The target is small ribosomal subunit protein bS16.

Target sequence: MSVKIRLAQRGKKQSRTFRVVVADSRSPRDGRIIEDIGYYDPHHEPSKVEINIEKAVHWLETGAQPTERAKKLLEISGAWAKWRSEKGEVVSIPQAPPPKVKSKVKETKNEEE

Starting binder: SEKAMLRAFLRLAYRYDDLAERARSRAELLAVRDSFLNESRARFGLRYRYKAEEYFDIPHMKKPGEDDEDDQ

Co-folded model of the target and the binder:
Amino acid sequence: MSVKIRLAQRGKKQSRTFRVVVADSRSPRDGRIIEDIGYYDPHHEPSKVEINIEKAVHWLETGAQPTERAKKLLEISGAWAKWRSEKGEVVSIPQAPPPKVKSKVKETKNEEE
Amino acid sequence: SEKAMLRAFLRLAYRYDDLAERARSRAELLAVRDSFLNESRARFGLRYRYKAEEYFDIPHMKKPGEDDEDDQ
């Protein structure tokens, strides 16, 4: 693991915000960052979660490993789902497990025969 | 007002930040978390139920090894 997506705390007590940053996982102490890809400010309602989705997906594609806290923000922002969707695009894998289609029809009410 | 309600929530949350930082075990941290969520629900009902979890978990529910934070 060479690159990590993590949070970097900013601000003072009662004004803390967090940047979402990409950093080398081998430099945990000084927190030197490669790129700032977003931030989180819980002092708003709803919380301000602003992630550059394209940058986040790019780093995830290169194998960057998010910490659990950063992953939560990637999930809230939709970046995680977008990255998973792009990896899950069927490039040449059979799309055949179609129970999804059956579920969709089932949406309806319980229109079962 | 919405701003006044949020400030009241944040004032409560800041007190629990202090308690969380003083917790000496994960069990104690979870107890602080539960107290925060319960008090938030009692004071604000469902208004901040998701925000309270988010507010506590992101800064305080760290895994070992997740400590590369710059506090500035």
């Amino acid at each position: 693991m060479s690159v990590k997506i993590r949070l970097a705390q900013r601000g003072k007590k009662q004004s803390r915000t967090f940047r979402v940053v990409v950093a080398d996982s081998r430099s945990p102490r000084d927190g030197r960052i490669i790129e700032d890809i977003g931030y989180y400010d819980p002092h708003h309602e709803p919380s301000k979660v602003e992630i550059n989705i394209e940058k986040a997906v790019h780093w995830l594609e290169t194998g960057a490993q998010p910490t659990e806290r950063a992953k939560k923000l990637l999930e809230i922002s939709g970046a995680w789902a977008k990255w998973r969707s792009e990896k899950g695009e069927v490039v040449s894998i059979p799309q055949a497990p179609p129970p999804k289609v059956k579920s969709k029809v089932k949406e309806t009410k319980n229109e079962e025969e | 007002s919405e701003k006044a309600m949020l400030r009241a929530f944040l004032r409560l949350a800041y007190r629990y930040d202090d308690l969380a930082e003083r917790a000496r075990s994960r069990a104690e941290l979870l107890a602080v978390r539960d107290s925060f969520l319960n008090e938030s629900r009692a004071r604000f009902g469902l208004r901040y139920r998701y925000k309270a979890e988010e507010y506590f978990d992101i800064p305080h529910m760290k895994k070992p090894g997740e400590d590369d934070e710059d506090d500035q």

All structures and binding effects here are computed, not measured.

## Mutant 1

Problem: Does asparagine in place of binder Lys51 enhance predicted affinity over the starting design, our first parent?

Solution: No, predicted affinity is greatly diminished. From helix 3, Lys51 forms a salt bridge with target Glu45 and hydrogen-bonds to target Ser47 and the Pro42 and His44 backbones. The mutant cannot be placed reliably; short, neutral asparagine probably cannot sustain this network.

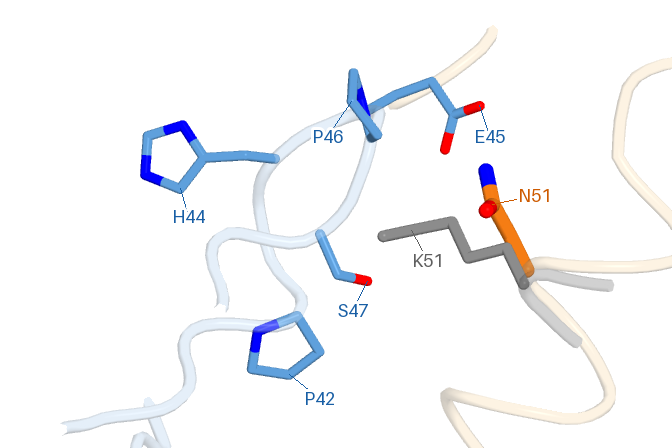
Asparagine (orange) in place of binder Lys51 (gray), overlaid on the parent's pose near target Pro42, His44, Glu45 and Ser47 (blue). Throughout, dashed lines are the polar contacts of just the one model drawn; the discussion ignores those that don't recur across predictions.

## Mutant 2

Problem: Were the binder to carry serine in place of Leu6, how would it fare?

Solution: Far worse than the parent, by prediction. Leu6, in helix 1, rests against target His44 and Glu45. No dependable pose emerges with serine, suggesting that this contact needs nonpolar bulk.

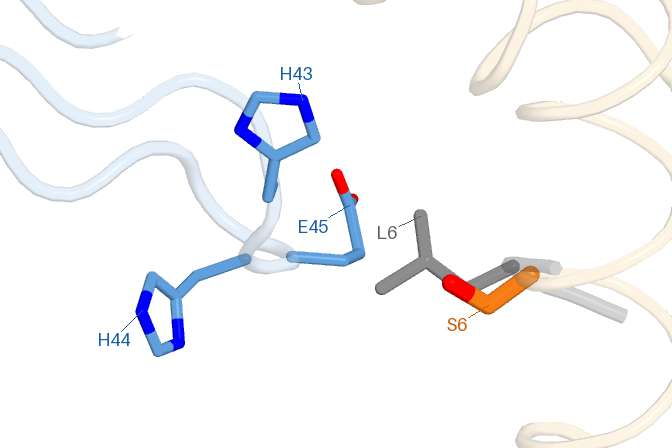
Serine in place of binder Leu6, overlaid on the parent's pose near target His43, His44 and Glu45.

## Mutant 3

Problem: With histidine in place of Asp57 and aspartate in place of Lys62, does the binder hold on as well?

Solution: No, it is predicted to hold less well. Asp57, in helix 3, has no steady partner, while loop residue Lys62 lies against target Arg69 despite their like charges. The mutant's pose is uncertain, and neither swap can be blamed alone.

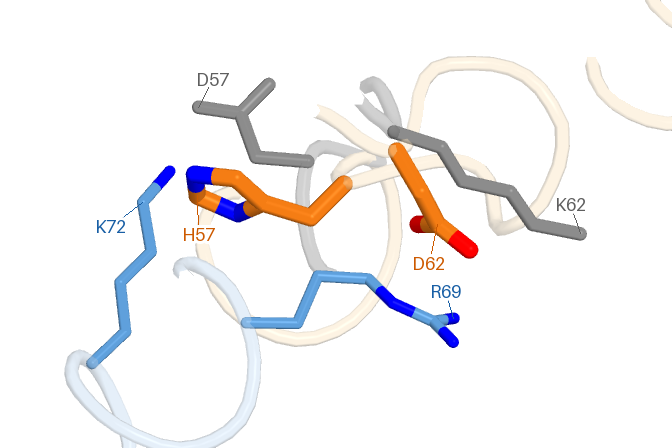
Histidine and aspartate in place of binder Asp57 and Lys62, overlaid on the parent's pose near target Arg69 and Lys72.

## Mutant 4

Problem: Does threonine in place of binder Leu10 enhance modelled affinity?

Solution: No, modelled affinity falls sharply. Leu10, in helix 1, leans on target His43. Shorter, more polar threonine probably covers that ring poorly, and no reliable pose emerges.

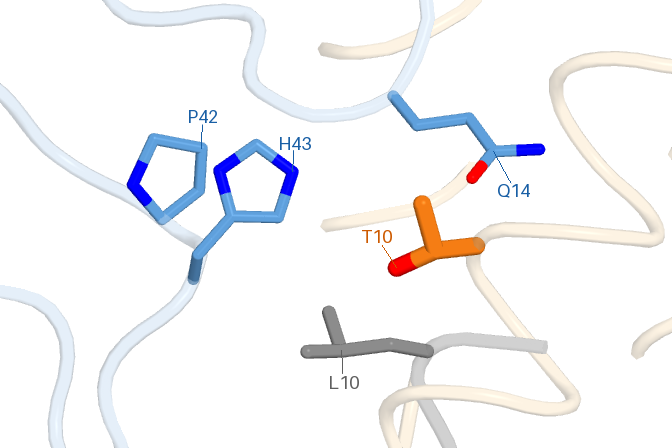
Threonine in place of binder Leu10, near target Gln14, Pro42 and His43.

## Mutant 5

Problem: How would the binder fare with glutamate in place of Lys62?

Solution: The prediction is far worse than for the parent. An acid might seem a better neighbor for target Arg69, yet the mutant has no trustworthy pose. Both mutants with an acid here suffer, so lysine's packing or charge may matter more than the apparent repulsion.

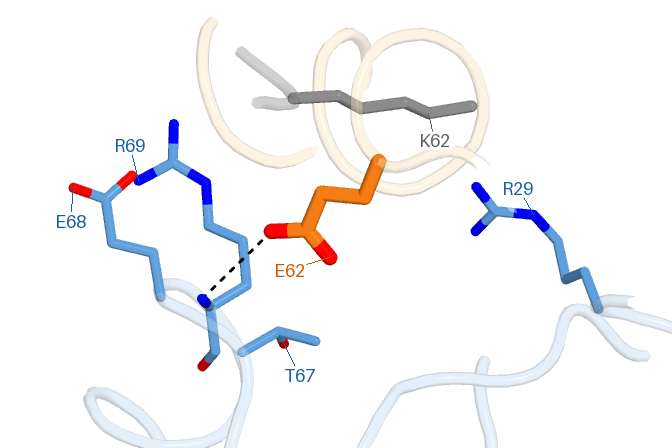
Glutamate in place of binder Lys62, near target Glu68 and Arg69.

## Mutant 6

Problem: With valine in place of Pro59, does the binder still hold on as well?

Solution: Yes, and it is predicted to hold even better. Both residues touch target Phe18, but valine restores a backbone NH, which may steady helix 3. Binder Arg47 also gains a salt bridge to target Glu45, while binder Lys51 and Glu54 gain packing against target Glu45 and Ile76, respectively. This mutant becomes the parent.

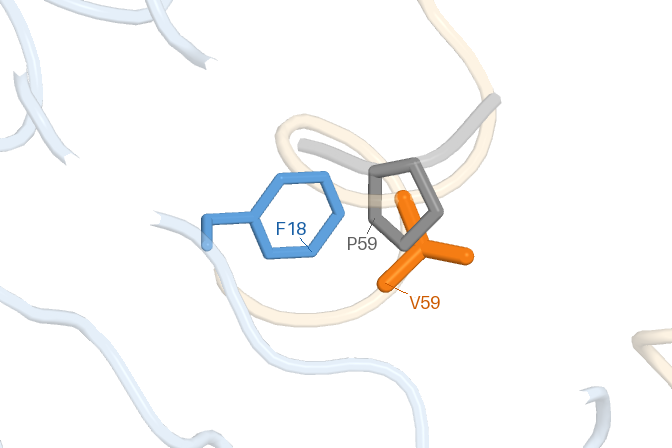
Valine in place of binder Pro59 beside target Phe18, with the old binder overlaid on the new pose.

## Mutant 7

Problem: Does tryptophan in place of binder Ile58 raise predicted affinity?

Solution: No, predicted affinity drops steeply. Ile58, in helix 3, nestles among target Phe18, Tyr40, Lys72 and Leu73. Tryptophan trades packing on target Phe18 and Lys72 for Leu7 and Arg69, and the pose shifts, suggesting that the ring is too bulky.

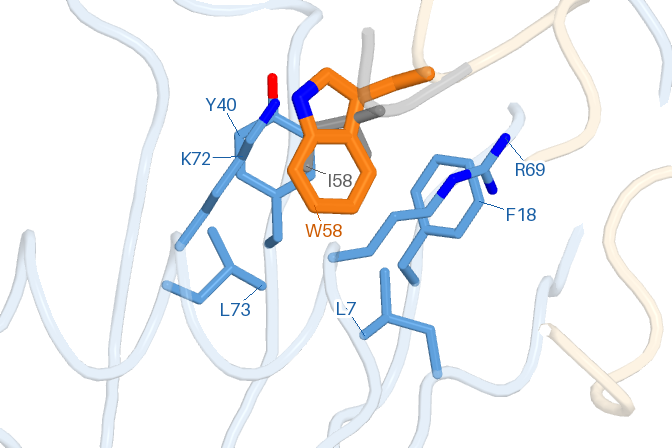
Tryptophan in place of binder Ile58, among target Leu7, Phe18, Tyr40 and Leu73.

## Mutant 8

Problem: Were the binder to carry serine in place of Lys63, how would it compare?

Solution: It is expected to outperform the parent. Loop residue Lys63 only grazes target Glu68, whereas serine hydrogen-bonds to that residue's backbone. This bond may outweigh the packing lost elsewhere as the pose shifts. The swap is carried forward.

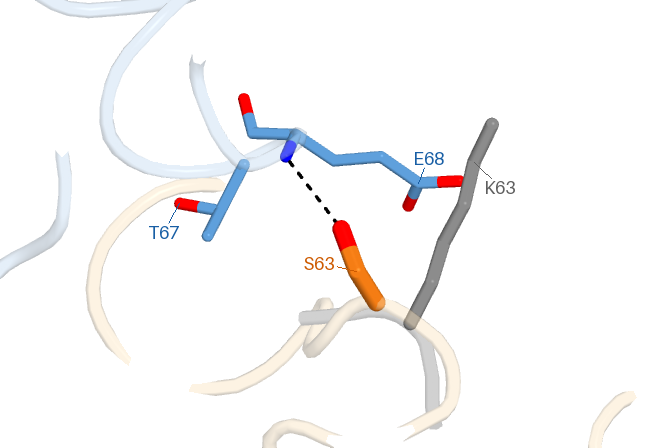
Serine in place of binder Lys63 near target Thr67 and Glu68, with the old binder overlaid on the new pose.

## Mutant 9

Problem: With threonine in place of Ile58, does the binder keep its grip?

Solution: No, its predicted grip is far weaker. In a shifted pose, threonine keeps the contact with target Tyr40 and its backbone bond to Arg69 but loses target Lys72 and Leu73. Given tryptophan's result too, this site seems to need a medium-sized hydrophobic residue.

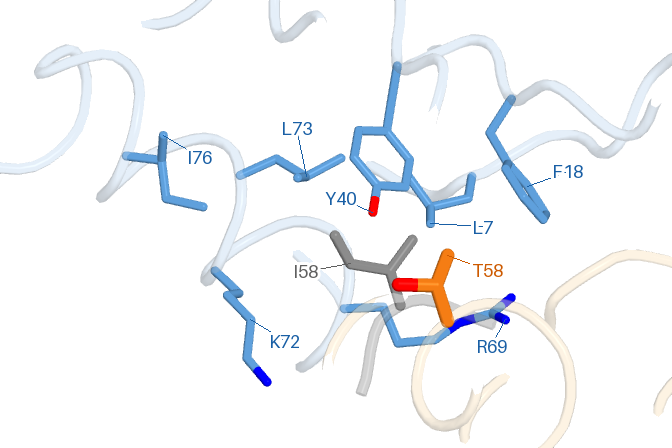
Threonine in place of binder Ile58, among target Tyr40, Arg69, Lys72 and Leu73.

## Mutant 10

Problem: Do isoleucine in place of binder Asp18 and glutamate in place of Ser63 enhance computed affinity?

Solution: Yes, computed affinity is enhanced. In helix 1, Ile18 gives up aspartate's salt bridge to target Lys13. Glu63 keeps the bond to target Glu68's backbone and adds packing against target Thr67 and Glu68, despite the neighboring negative charge. The pose shifts, and binder Asp68 gains a salt bridge to target Arg69. Neither swap can be credited alone, and both enter the parent.

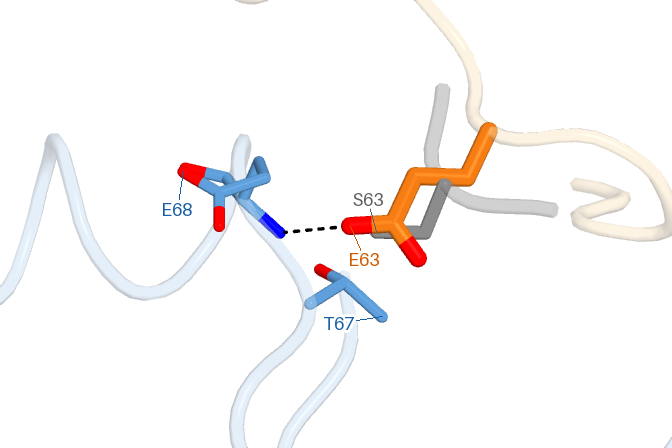
Glutamate in place of binder Ser63, beside target Thr67 and Glu68.

## Mutant 11

Problem: How would the binder fare with serine in place of Glu54?

Solution: On par with the parent, by prediction. Glu54, in helix 3, hydrogen-bonds to target Tyr40 and Ser47, while serine merely brushes the surface. The contacts do not explain this tolerance. The parent stays.

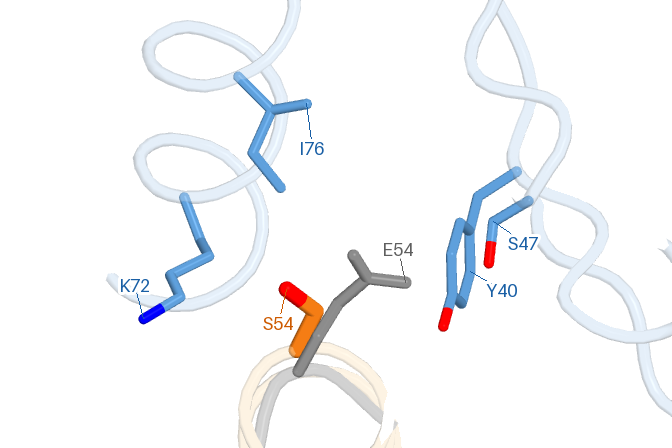
Serine in place of binder Glu54, near target Tyr40, Ser47 and Ile76.

## Mutant 12

Problem: With histidine in place of Glu63, does the binder hold on as well as before?

Solution: No, its modelled hold is weaker. Histidine still touches target Glu68 but loses the bond to its backbone and the packing on target Thr67. Salt bridges to target Arg69 and Lys72 also disappear elsewhere. Across lysine, serine, glutamate and histidine, bonding to that backbone appears to be what helps.

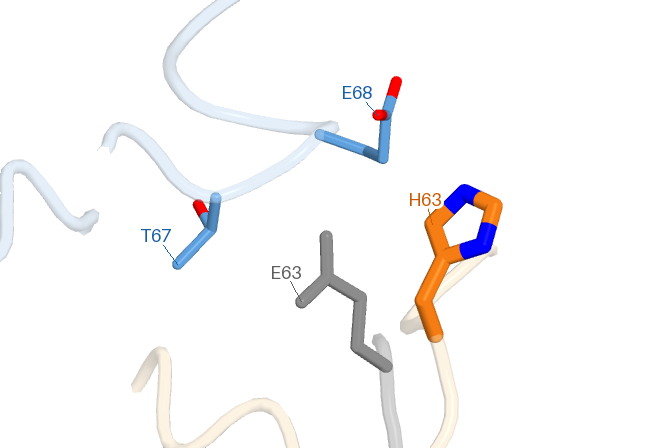
Histidine in place of binder Glu63, beside target Thr67 and Glu68.

## Mutant 13

Problem: Does asparagine in place of binder Arg47 improve predicted affinity?

Solution: No, predicted affinity is comparable. This helix 3 position exchanges packing against target Glu45 for a hydrogen bond to it, plausibly an even trade. The parent keeps arginine.

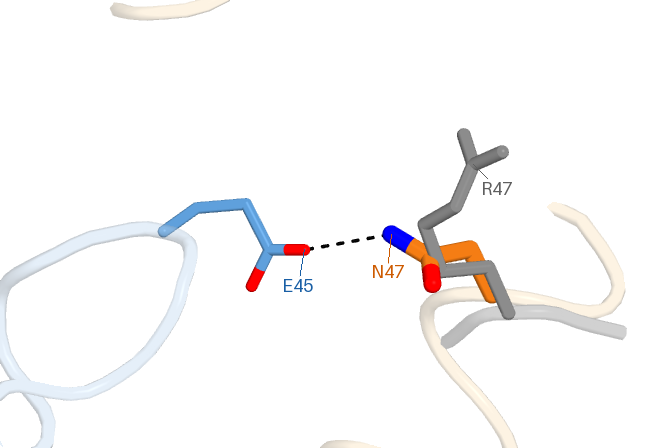
Asparagine in place of binder Arg47, beside target Glu45.

## Mutant 14

Problem: Were the binder to carry alanine in place of Asp71, how would it do?

Solution: It is expected to roughly match the parent. Asp71, in the terminal loop, only skims target Gly11, and alanine makes no lasting contact, so there is probably little to lose. The swap is not kept.

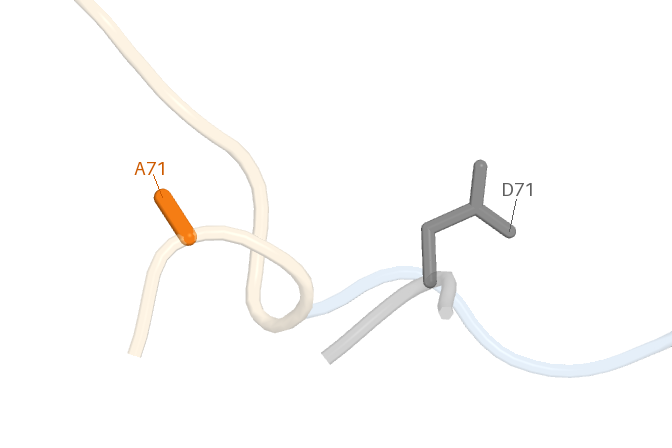
Alanine in place of binder Asp71, with the old binder overlaid on the new pose and no target residue close enough to draw.

## Mutant 15

Problem: With tryptophan in place of both Glu21 and Met61, does the binder hold on as well?

Solution: No, it is predicted to hold less well. In helix 1, Glu21's salt bridges to target Lys13 and Arg16 give way to packing, while loop position 61 scarcely reaches target Arg69 either way. Lost charge pairing is a plausible cause, though the swaps are not separated.

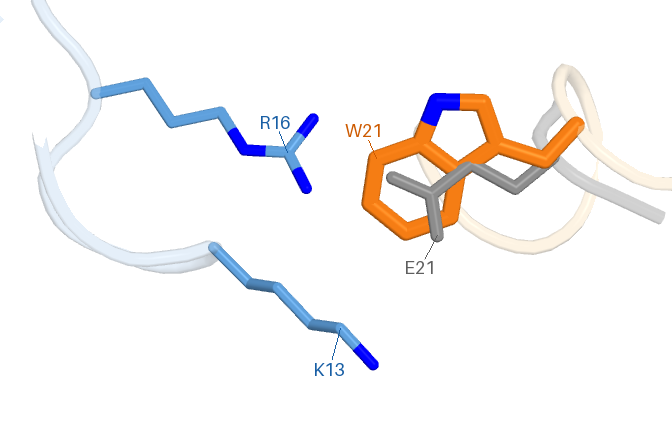
Tryptophan in place of binder Glu21, beside target Lys13 and Arg16.

## Mutant 16

Problem: Does tyrosine in place of binder Asp70 enhance computed affinity?

Solution: No, computed affinity is comparable. Either loop residue lies against target Arg10, suggesting that this contact needs no negative charge. The parent is unchanged.

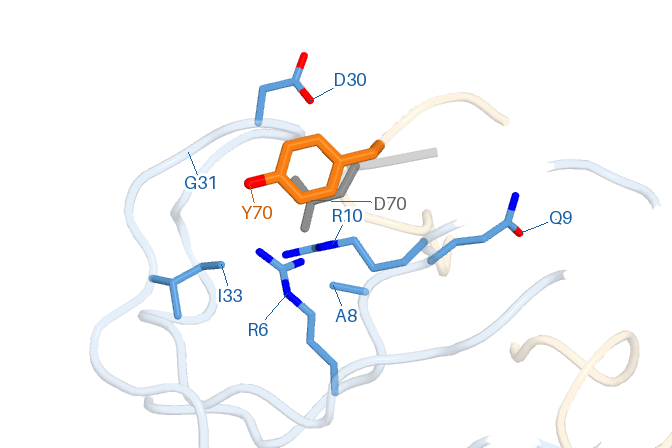
Tyrosine in place of binder Asp70, near target Gln9 and Arg10.

## What the target wants

The best design carries Ile18, Val59 and Glu63, and is predicted to bind far better than the start, with a confidently modelled interface.

Its sequence: SEKAMLRAFLRLAYRYDILAERARSRAELLAVRDSFLNESRARFGLRYRYKAEEYFDIVHMKEPGEDDEDDQ

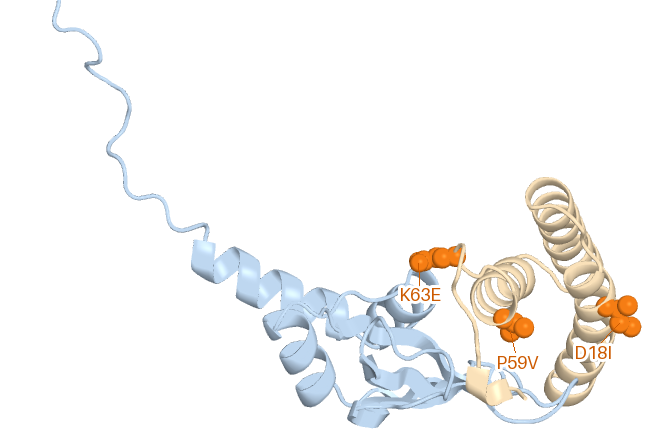
The final complex, with the target pale blue, the binder pale orange and side chains that differ from the start as orange spheres.

The predictions favor binder leucines at 6 and 10 against target His43 through Glu45, and lysine at 51 to pair with target Glu45 and the nearby backbone. Binder position 58 suits a medium-sized hydrophobic residue against target Tyr40 and Leu73, and 59 prefers valine to proline. Position 63 benefits from hydrogen-bonding to target Glu68's backbone, and an acid at binder position 21 probably suits target Lys13 and Arg16.

They disfavor shorter polar replacements at binder positions 6, 10, 51 and 58, a bulky ring at 58, and an acid at 62. Positions 47, 54, 70 and 71 tolerate the one swap tried at each.